# Mutating a nanobody against ribosomal protein bL21

The target was large ribosomal subunit protein bL21 from Chloroflexus aggregans.

Target sequence: MYAIIRDRGMQYRVEPGQVLTIDLLKAEPGSQIELGEVLLVGNGEQVKIGSPLVEGAVVRAEVLGEKKGEKIVVFRYRNKTRYRRRTGHRQRYTQIRISEIVA

Starting nanobody, numbered sequentially along the chain: QVQLVESGGGLVQAGGSLRLSCAASGSISSIILEGWYRQAPGKQRELVATIFSNGNTNYADSVKGRFTISRDNAKNTVYLQMNSLKPEDTAVYYCRHLYQRGSGGEDYWGQGTQVTVSS

This is the structural model for those sequences.
């Protein structure tokens, strides 16, 4: 069984047991969350397609914790001059593990 | 397969310290996270502390400042240093390893070690 979900403008294909990295979410590590924007559910030969959401469907996941991405260097240009400013930055993400698809 | 062996539990007076160890053996693969969870009688299992493969740690609010998770990669062992123990820390403590398997994770849990904190 799999689902296509939408979370804060991003789409993910998910299956039970899968580990996903998503945009940072303010949730306690170890807590359970529900991802309620389910666009499609596939179960073997059967497919439920939402209009736009599959009614009554949710995806449950465990919050594993926060993860920072790779360090990147950010360049900036200002006022038509070739002014370069280098800063270090690491995007913050939440890792989750899909526990079940309720459909 | 992976085997987890927990040790270091026992009976301790309030204010005391214990150090839990979790040694992993077998077919160790890419680690996502390792950690400690606990379950008191009549309660649900709760996260105590986790450490990601990149070294990031997470702690339950109830143990911050008192407990420290660490890893010894050479021994494939994860430790939980528990200081300033309180009676409410009494529980069975479980070691967890989550390994990368393709896009998913493979969970392993220890059998648990009892920690009892007397008042």
């Amino acid at each position: 069984m799999y689902a296509i979900i939408r979370d804060r403008g991003m789409q993910y294909r998910v299956e039970p047991g899968q580990v996903l990295t998503i945009d940072l979410l303010k949730a306690e590590p170890g807590s359970q969350i529900e991802l309620g924007e389910v666009l499609l559910v596939g179960n073997g030969e059967q497919v439920k397609i939402g209009s736009p959401l599959v009614e009554g469907a949710v995806v449950r996941a465990e919050v594993l914790g926060e993860k920072k991405g790779e360090k990147i260097v950010v360049f900036r240009y200002r006022n038509k001059t070739r002014y370069r400013r280098r800063t270090g930055h690491r995007q913050r993400y939440t890792q989750i593990r899909i526990s079940e698809i309720v459909a | 397969q992976v085997q987890l062996v927990e040790s270091g539990g026992g009976l301790v007076q309030a204010g005391g310290s214990l150090r839990l160890s979790c040694a992993a053996s077998g077919s160790i693969s890419s680690i996502i996270l390792e950690g400690w969870y606990r379950q008191a009688p009549g309660k649900q299992r709760e996260l105590v502390a986790t450490i990601f493969s990149n070294g990031n740690t997470n702690y339950a609010d109830s143990v911050k400042g008192r407990f420290t998770i660490s890893r010894d990669n050479a021994k494939n062992t994860v430790y939980l240093q528990m200081n300033s123990l309180k009676p409410e820390d009494t529980a069975v403590y479980y070691c967890r390893h989550l390994y990368q398997r393709g896009s998913g994770g493979e969970d392993y849990w220890g059998q648990g070690t009892q920690v009892t904190v007397s008042s």

All structures and effects described here came from computation, and none was measured by experiment.

1. Swapping in N56Y gave a binder predicted to bind much like the starting design, which remained the template. In CDR2, Asn56 had only grazed the target's Glu66, Lys67 and Lys68. The larger tyrosine rested against Glu66 and Lys67, but that added contact brought no clear benefit on its own.

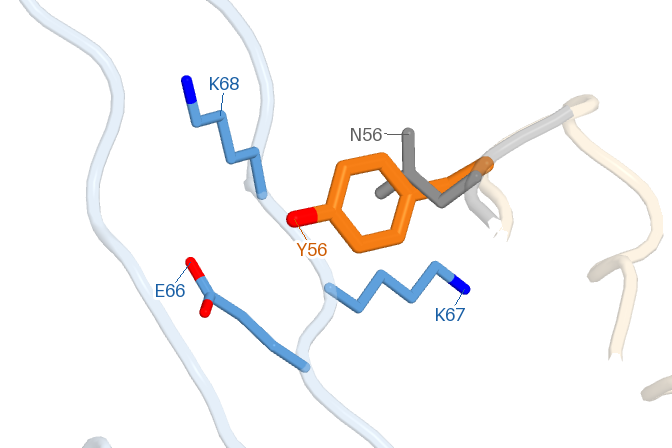
N56Y beside the target's Glu66, Lys67 and Lys68, with the old side chain in gray, the new one in orange and target residues in blue. In every panel, a dashed line is a polar contact in that particular model; the text goes by what most predictions agree on, which may be fewer bonds.

2. For I32L+T50P+L98F, predicted affinity fell. In the template, Ile32 of CDR1 lay against the target's Val19, Thr50 of CDR2 brushed Leu64, and Leu98 of CDR3 touched Leu64 and Arg97. The mutant could not be placed reliably on the target. Reshaped hydrophobic contacts or a backbone strained by proline could each have been responsible.

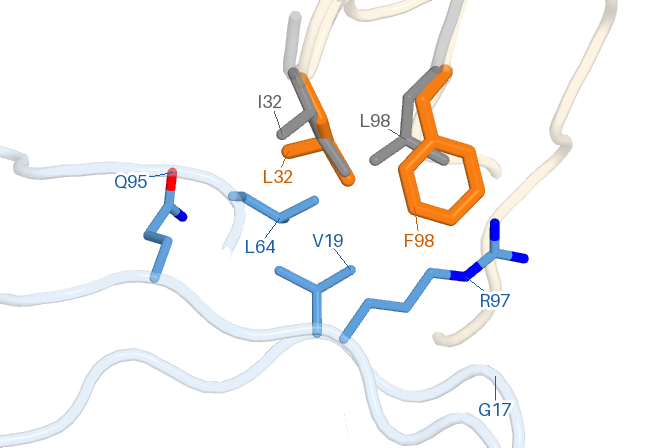
L98F and I32L, overlaid on the template's pose, with the target's Val19, Leu64 and Arg97.

3. Introducing F52L left the computed affinity essentially unchanged, and the template stayed. Phe52 in CDR2 had covered the target's Leu64, Gly65 and Gln95. The smaller leucine kept only Gly65, while the binder's Asn56 gained a hydrogen bond to the backbone of the target's Glu66. The loss and gain may have cancelled, and the aromatic ring seemed dispensable.

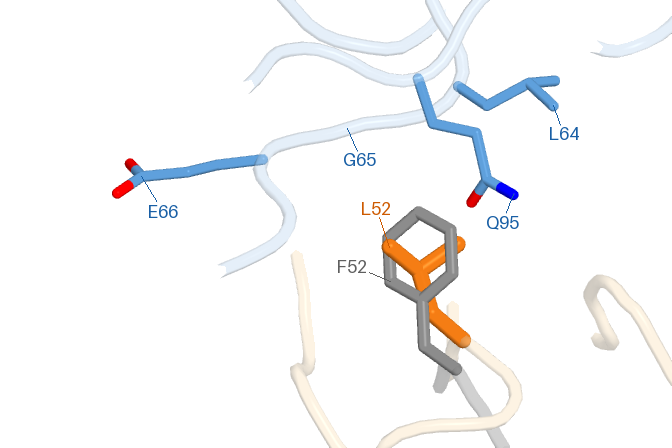
F52L with the target's Leu64, Gly65, Glu66 and Gln95.

4. With N58G+R96M, the binder was expected to hold the target less tightly, and its pose became uncertain. Asn58 in CDR2 had leaned on the target's Pro29. Arg96 in CDR3 had formed a salt bridge with the target's Glu62, despite sitting near the like-charged Arg97. Methionine cannot make that bridge, a plausible cost, though the two mutations were not separated here.

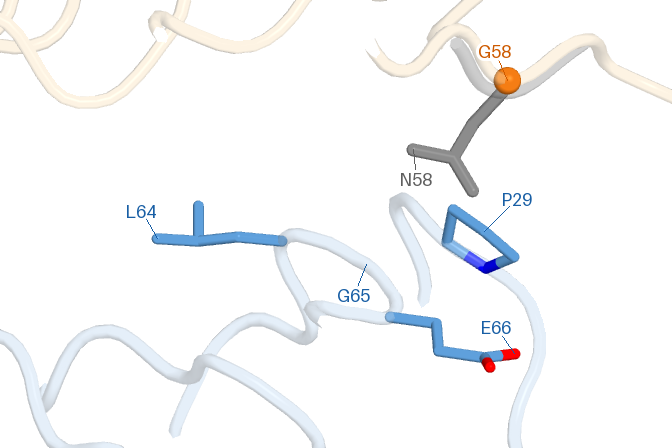
N58G, overlaid on the template's pose, with the target's Pro29, Leu64, Gly65 and Glu66.

5. The I32F+F52K mutant was a weaker predicted binder than the template. It put a bulky ring where Ile32 had met the target's Val19, and a charge where Phe52 had met Leu64, Gly65 and Gln95. No dependable model of the complex emerged. Crowding at the first site or a charge against a largely nonpolar patch at the second might explain that.

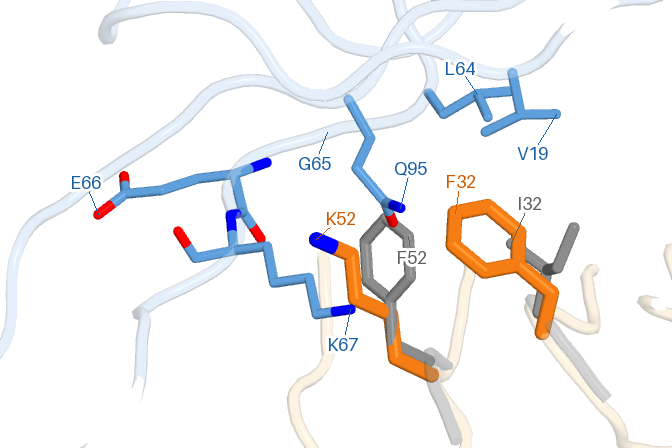
F52K and I32F, overlaid on the template's pose, with the target's Val19, Leu64, Gly65 and Gln95.

6. Swapping in N56T+N58I+G104K weakened predicted binding. The binder's Asn56 had skimmed the target's Glu66 to Lys68, Asn58 had touched Pro29, and Gly104 in CDR3 had lightly met Gly17 to Val19. The mutant had no trustworthy pose, and these modest old contacts did not reveal why.

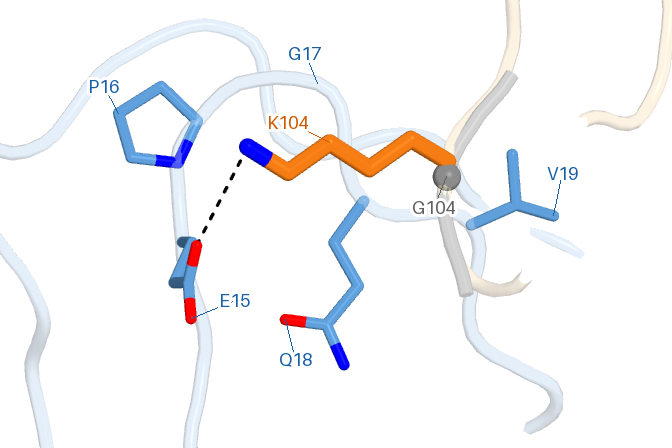
G104K beside the target's stretch from Glu15 to Val19.

7. For F52L+N56Y+G104Y, predicted affinity improved, and this mutant became the template. Where Gly104 had offered no side chain, tyrosine lay across the target's Glu15, Gly17 and Gln18 and hydrogen-bonded to Glu15. The binder's Ser103 also gained a hydrogen bond to the target's Gln18. In CDR2, Tyr56 rested on the target's Glu66, while Leu52 only grazed Leu64, Glu66 and Gln95. Since F52L and N56Y had each been neutral alone, Tyr104 was the likeliest contributor, though a joint effect remained possible.

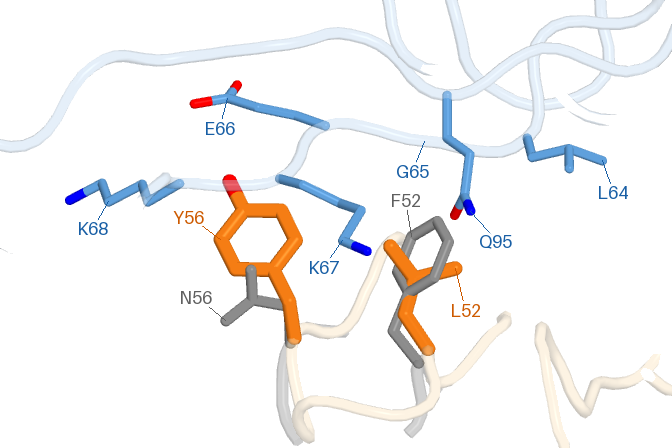
F52L and N56Y with the target's Leu64 to Lys68 and Gln95.

8. Introducing S30D+E34M+S53D raised the computed affinity, and all three were carried forward. None of the original residues had held a steady contact with the target, and Asp30 and Met34 in CDR1 still made none. Asp53 in CDR2, however, formed a salt bridge with the target's Lys67. That charge pair offered the simplest explanation, although the CDR1 mutations could have helped indirectly.

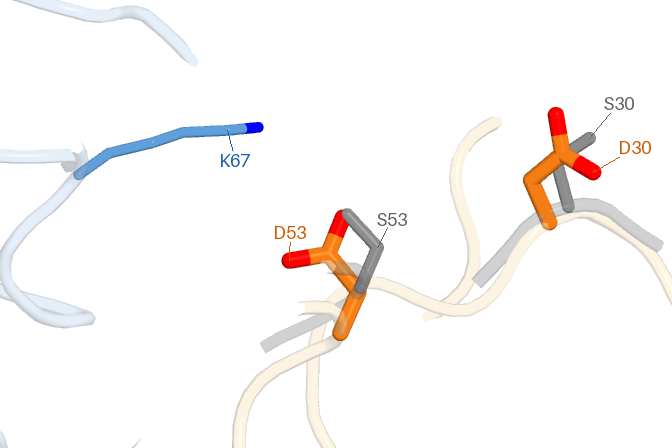
S53D and S30D, shown with the target's Lys67.

9. With S103L+G105Q, the binder was predicted to bind far less tightly, and no reliable pose was found. The binder's Ser103 and Gly105 had made backbone-to-backbone hydrogen bonds with the target's Val19 and Gly17, respectively, much as neighboring strands do. Ser103 had also bonded to Gln18, and the Gly105 backbone to Arg97. Leucine lacks serine's hydroxyl, and larger side chains may have obstructed this close approach.

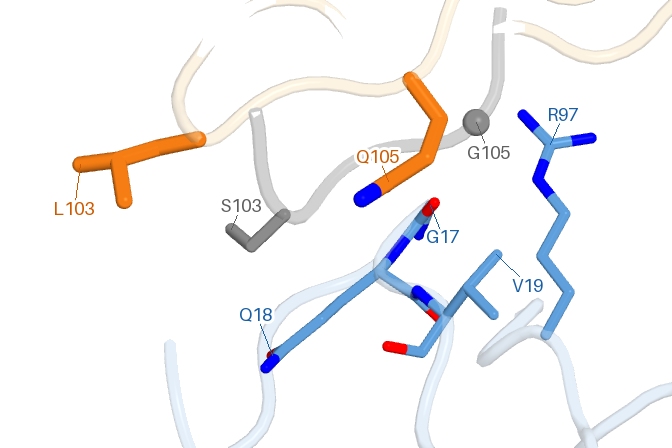
G105Q and S103L with the target's Gly17, Gln18, Val19 and Arg97.

10. The Y104D+D107W mutant was a much weaker predicted binder than the template, with no convincing placement on the target. It traded Tyr104, which had covered the target's Glu15, Gly17 and Gln18, for an acid that might repel Glu15. It also removed the salt bridge from Asp107 in CDR3 to the target's Arg97. Either loss could have been costly.

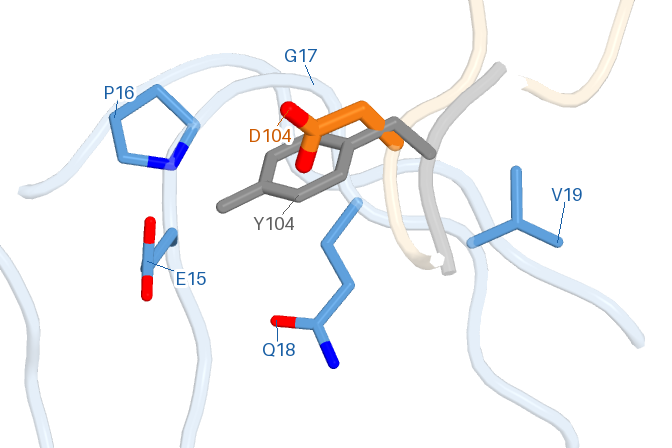
Y104D beside the target's stretch from Glu15 to Val19.

11. Swapping in N58G alone strengthened predicted binding, giving a new template. Glycine kept only a faint contact with the target's Pro29, and the binder's Asp107 lost its packing against Arg97 while keeping the salt bridge. In return, Leu52 settled onto the target's Leu64, Tyr56 reached Gly65, and Asn54 hydrogen-bonded to the Glu66 backbone. Removing a side chain apparently let CDR2 sit closer. This also cast suspicion on R96M in mutant 4, although that had a different template.

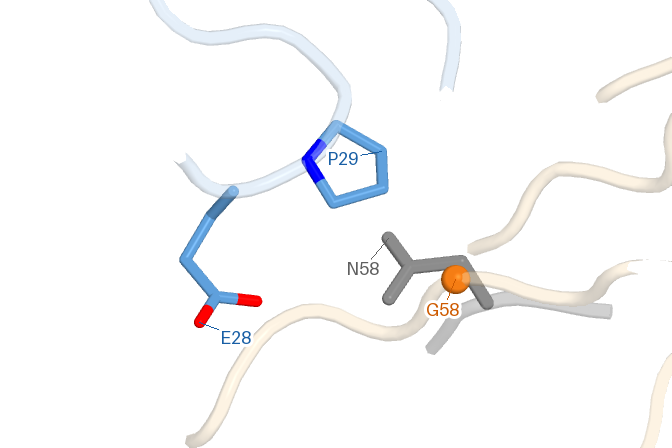
N58G with the target's Glu28 and Pro29.

12. For L98A+S103T+G105N, predicted affinity dropped sharply, and the binding mode was left unresolved. Alanine shortened the side chain with which Leu98 had reached the target's Leu64 and Arg97. The other two mutations added bulk where CDR3 had paired with the backbone of the target's Gly17 and Val19. Keeping a hydroxyl at position 103 was not enough to save this combination.

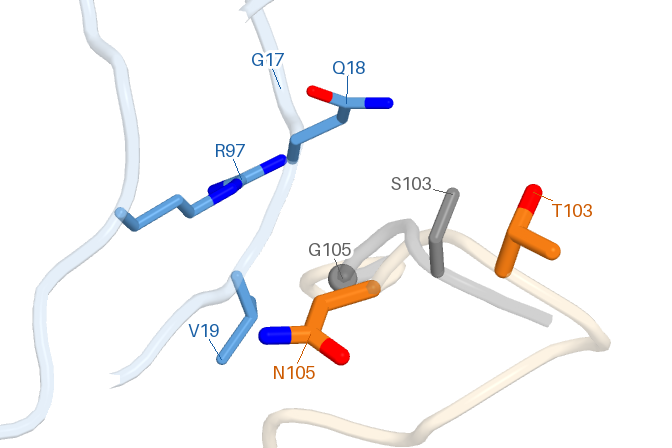
G105N and S103T, overlaid on the template's pose, with the target's Gly17, Gln18, Val19 and Arg97.

13. Introducing Y56H+G105Y greatly reduced the computed affinity. Tyr56 had lain along the target's Gly65 and Glu66, while Gly105 had bonded through its backbone to Gly17 and Arg97. The mutant's pose was too uncertain to read new contacts from. A large ring at position 105 may not have fitted, but the histidine could also have contributed.

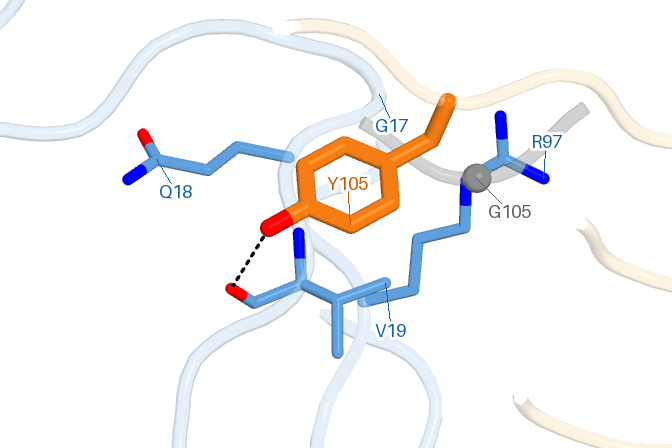
G105Y with the target's Gly17, Gln18, Val19 and Arg97.

14. With L52I+G58V, the binder was expected to grip the target far more weakly. Leu52 had sat against the target's Leu64 and Gly65, whereas isoleucine merely skimmed Leu64, Glu66 and Gln95. Val58 made fuller contact with the target's Pro29 than glycine had, yet framework residue Leu47 lost its own contact there, and Asn54 lost its bond to the Glu66 backbone. Both new side chains branch close to the backbone and may have pushed CDR2 out of position.

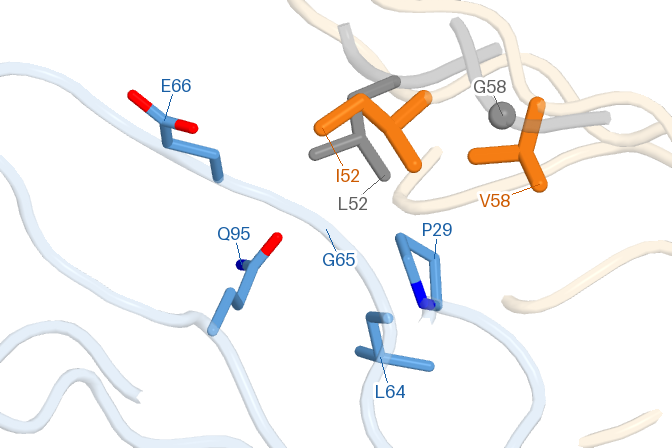
L52I and G58V with the target's Pro29, Leu64, Gly65, Glu66 and Gln95.

15. The Y56D+E106Y mutant was predicted to bind much more weakly than the template. Asp56 only brushed the target's Glu66, giving up the tyrosine's packing on Gly65 and Glu66 and bringing like charges together. The binder's Leu52 also lost its hold on Leu64, and Asn54 its bond to Glu66. In CDR3, Glu106 had grazed the target's Arg97, and Tyr106 made no steady contact. The losses clustered in CDR2, suggesting Y56D as the main cause.

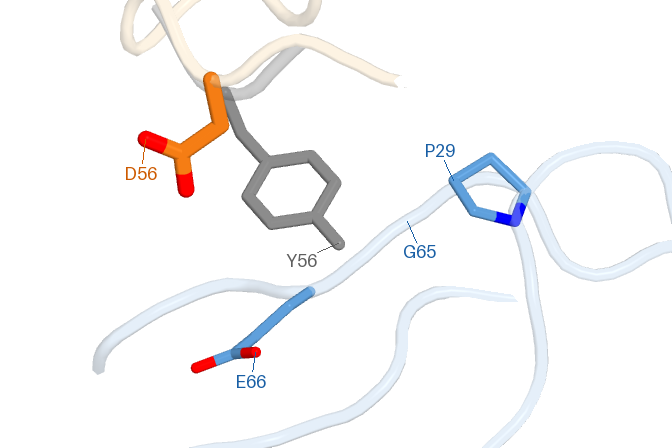
Y56D with the target's Pro29, Gly65 and Glu66.

16. Swapping in Y56H+G105M left a far weaker predicted binder with no dependable pose. As in mutant 13, it altered both the ring lying on the target's Gly65 and Glu66 and the glycine bonded to Gly17 and Arg97. A flexible methionine fared no better than tyrosine at position 105, though the shared Y56H kept the cause ambiguous.

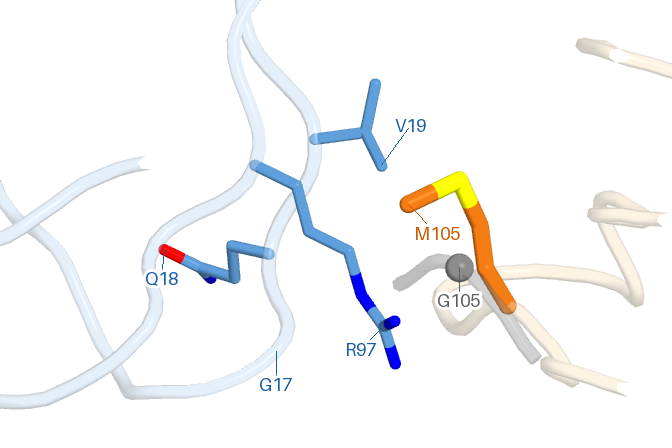
G105M, overlaid on the template's pose, with the target's Gly17, Gln18, Val19 and Arg97.

17. For Y56A+L98V+G105N, predicted affinity fell steeply, and the complex could not be modelled with confidence. The mutations trimmed Tyr56, which had met the target's Gly65 and Glu66, and Leu98, which had met Leu64 and Arg97. They also added a side chain to Gly105, opposite the target's Gly17. Every mutant replacing that glycine had fared badly, though always alongside other changes.

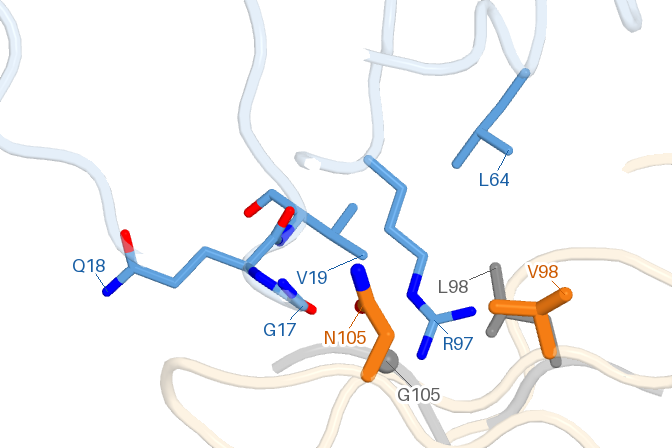
G105N and L98V, overlaid on the template's pose, with the target's Gly17, Val19, Leu64 and Arg97.

18. Introducing D107P cut the computed affinity severely and left no credible pose. Asp107 had supplied a salt bridge to the target's Arg97, which proline cannot form. This single mutation showed that the position was sensitive, but proline also restricts the backbone, so a distorted CDR3 may have mattered as much as the missing charge.

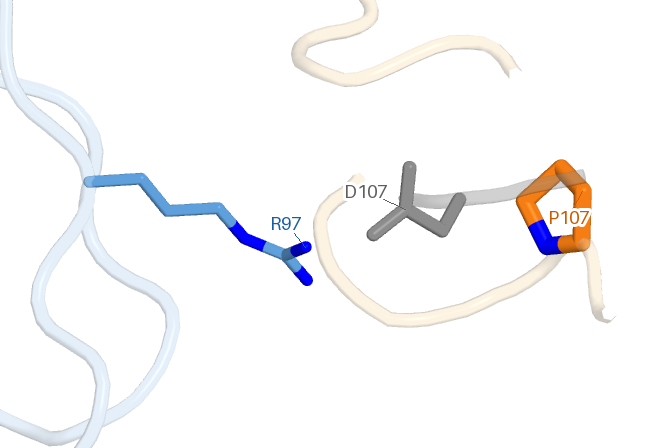
D107P, overlaid on the template's pose, with the target's Arg97.

19. With N54D+E106Y, the binder was predicted to hold the target more tightly, and both mutations were kept. Asp54 gave up the asparagine's hydrogen bond to the target's Glu66 backbone and rested against Lys67, where its negative charge may have helped even without a salt bridge. Tyr106 only grazed the target's Arg97, as glutamate had, while the binder's Gln100 gained contact with Val19. Neither mutation was tested alone, so the credit remained shared.

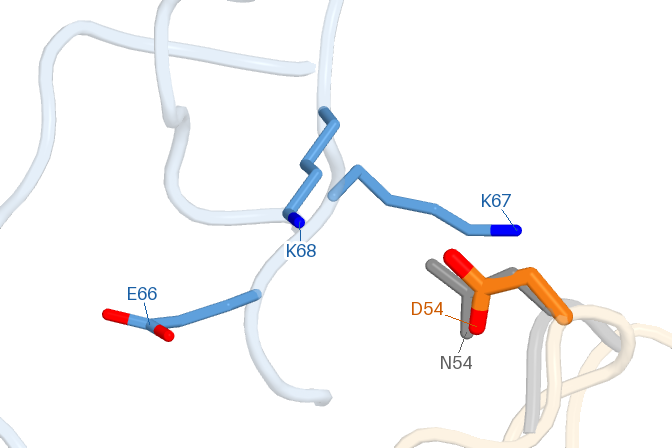
N54D with the target's Glu66, Lys67 and Lys68.

Mutant 19 was the best design overall, with a confidently modelled interface and far better predicted binding than the start. It carried S30D+E34M+F52L+S53D+N54D+N56Y+N58G+G104Y+E106Y.

Final sequence: QVQLVESGGGLVQAGGSLRLSCAASGSISDIILMGWYRQAPGKQRELVATILDDGYTGYADSVKGRFTISRDNAKNTVYLQMNSLKPEDTAVYYCRHLYQRGSYGYDYWGQGTQVTVSS

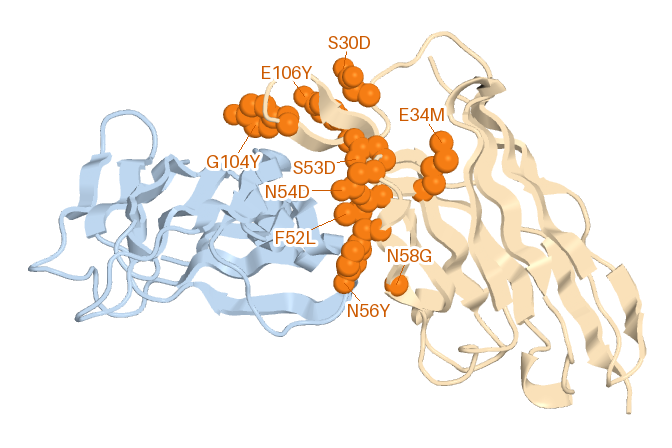
The final complex, with the target in pale blue, the binder in pale orange and side chains that differ from the start as orange spheres.

Taken together, the predictions favored a binder whose CDR3 lay close along the target's Gly17 to Val19. That meant small residues at Ser103 and Gly105 for backbone pairing, with Tyr104 between them offering a ring and a hydrogen bond to the target's Glu15. The favored designs also covered the target's Val19 with Ile32, and its Leu64 with Leu33, Leu52 and Leu98. In CDR2, they laid Tyr56 over the target's Gly65 and Glu66 and left room at Gly58. They matched charges as well: the binder's Asp53 and Asp54 near Lys67, Asp107 against Arg97, and Arg96 against Glu62.

The predictions disfavored added bulk at binder positions 103 and 105, acids at 56 and 104 beside the target's glutamates, branched side chains at 58, and losing the salt bridges from 96 or 107. Of these warnings, only the one for position 107 rested on a single mutation, so the others are best treated as likely preferences.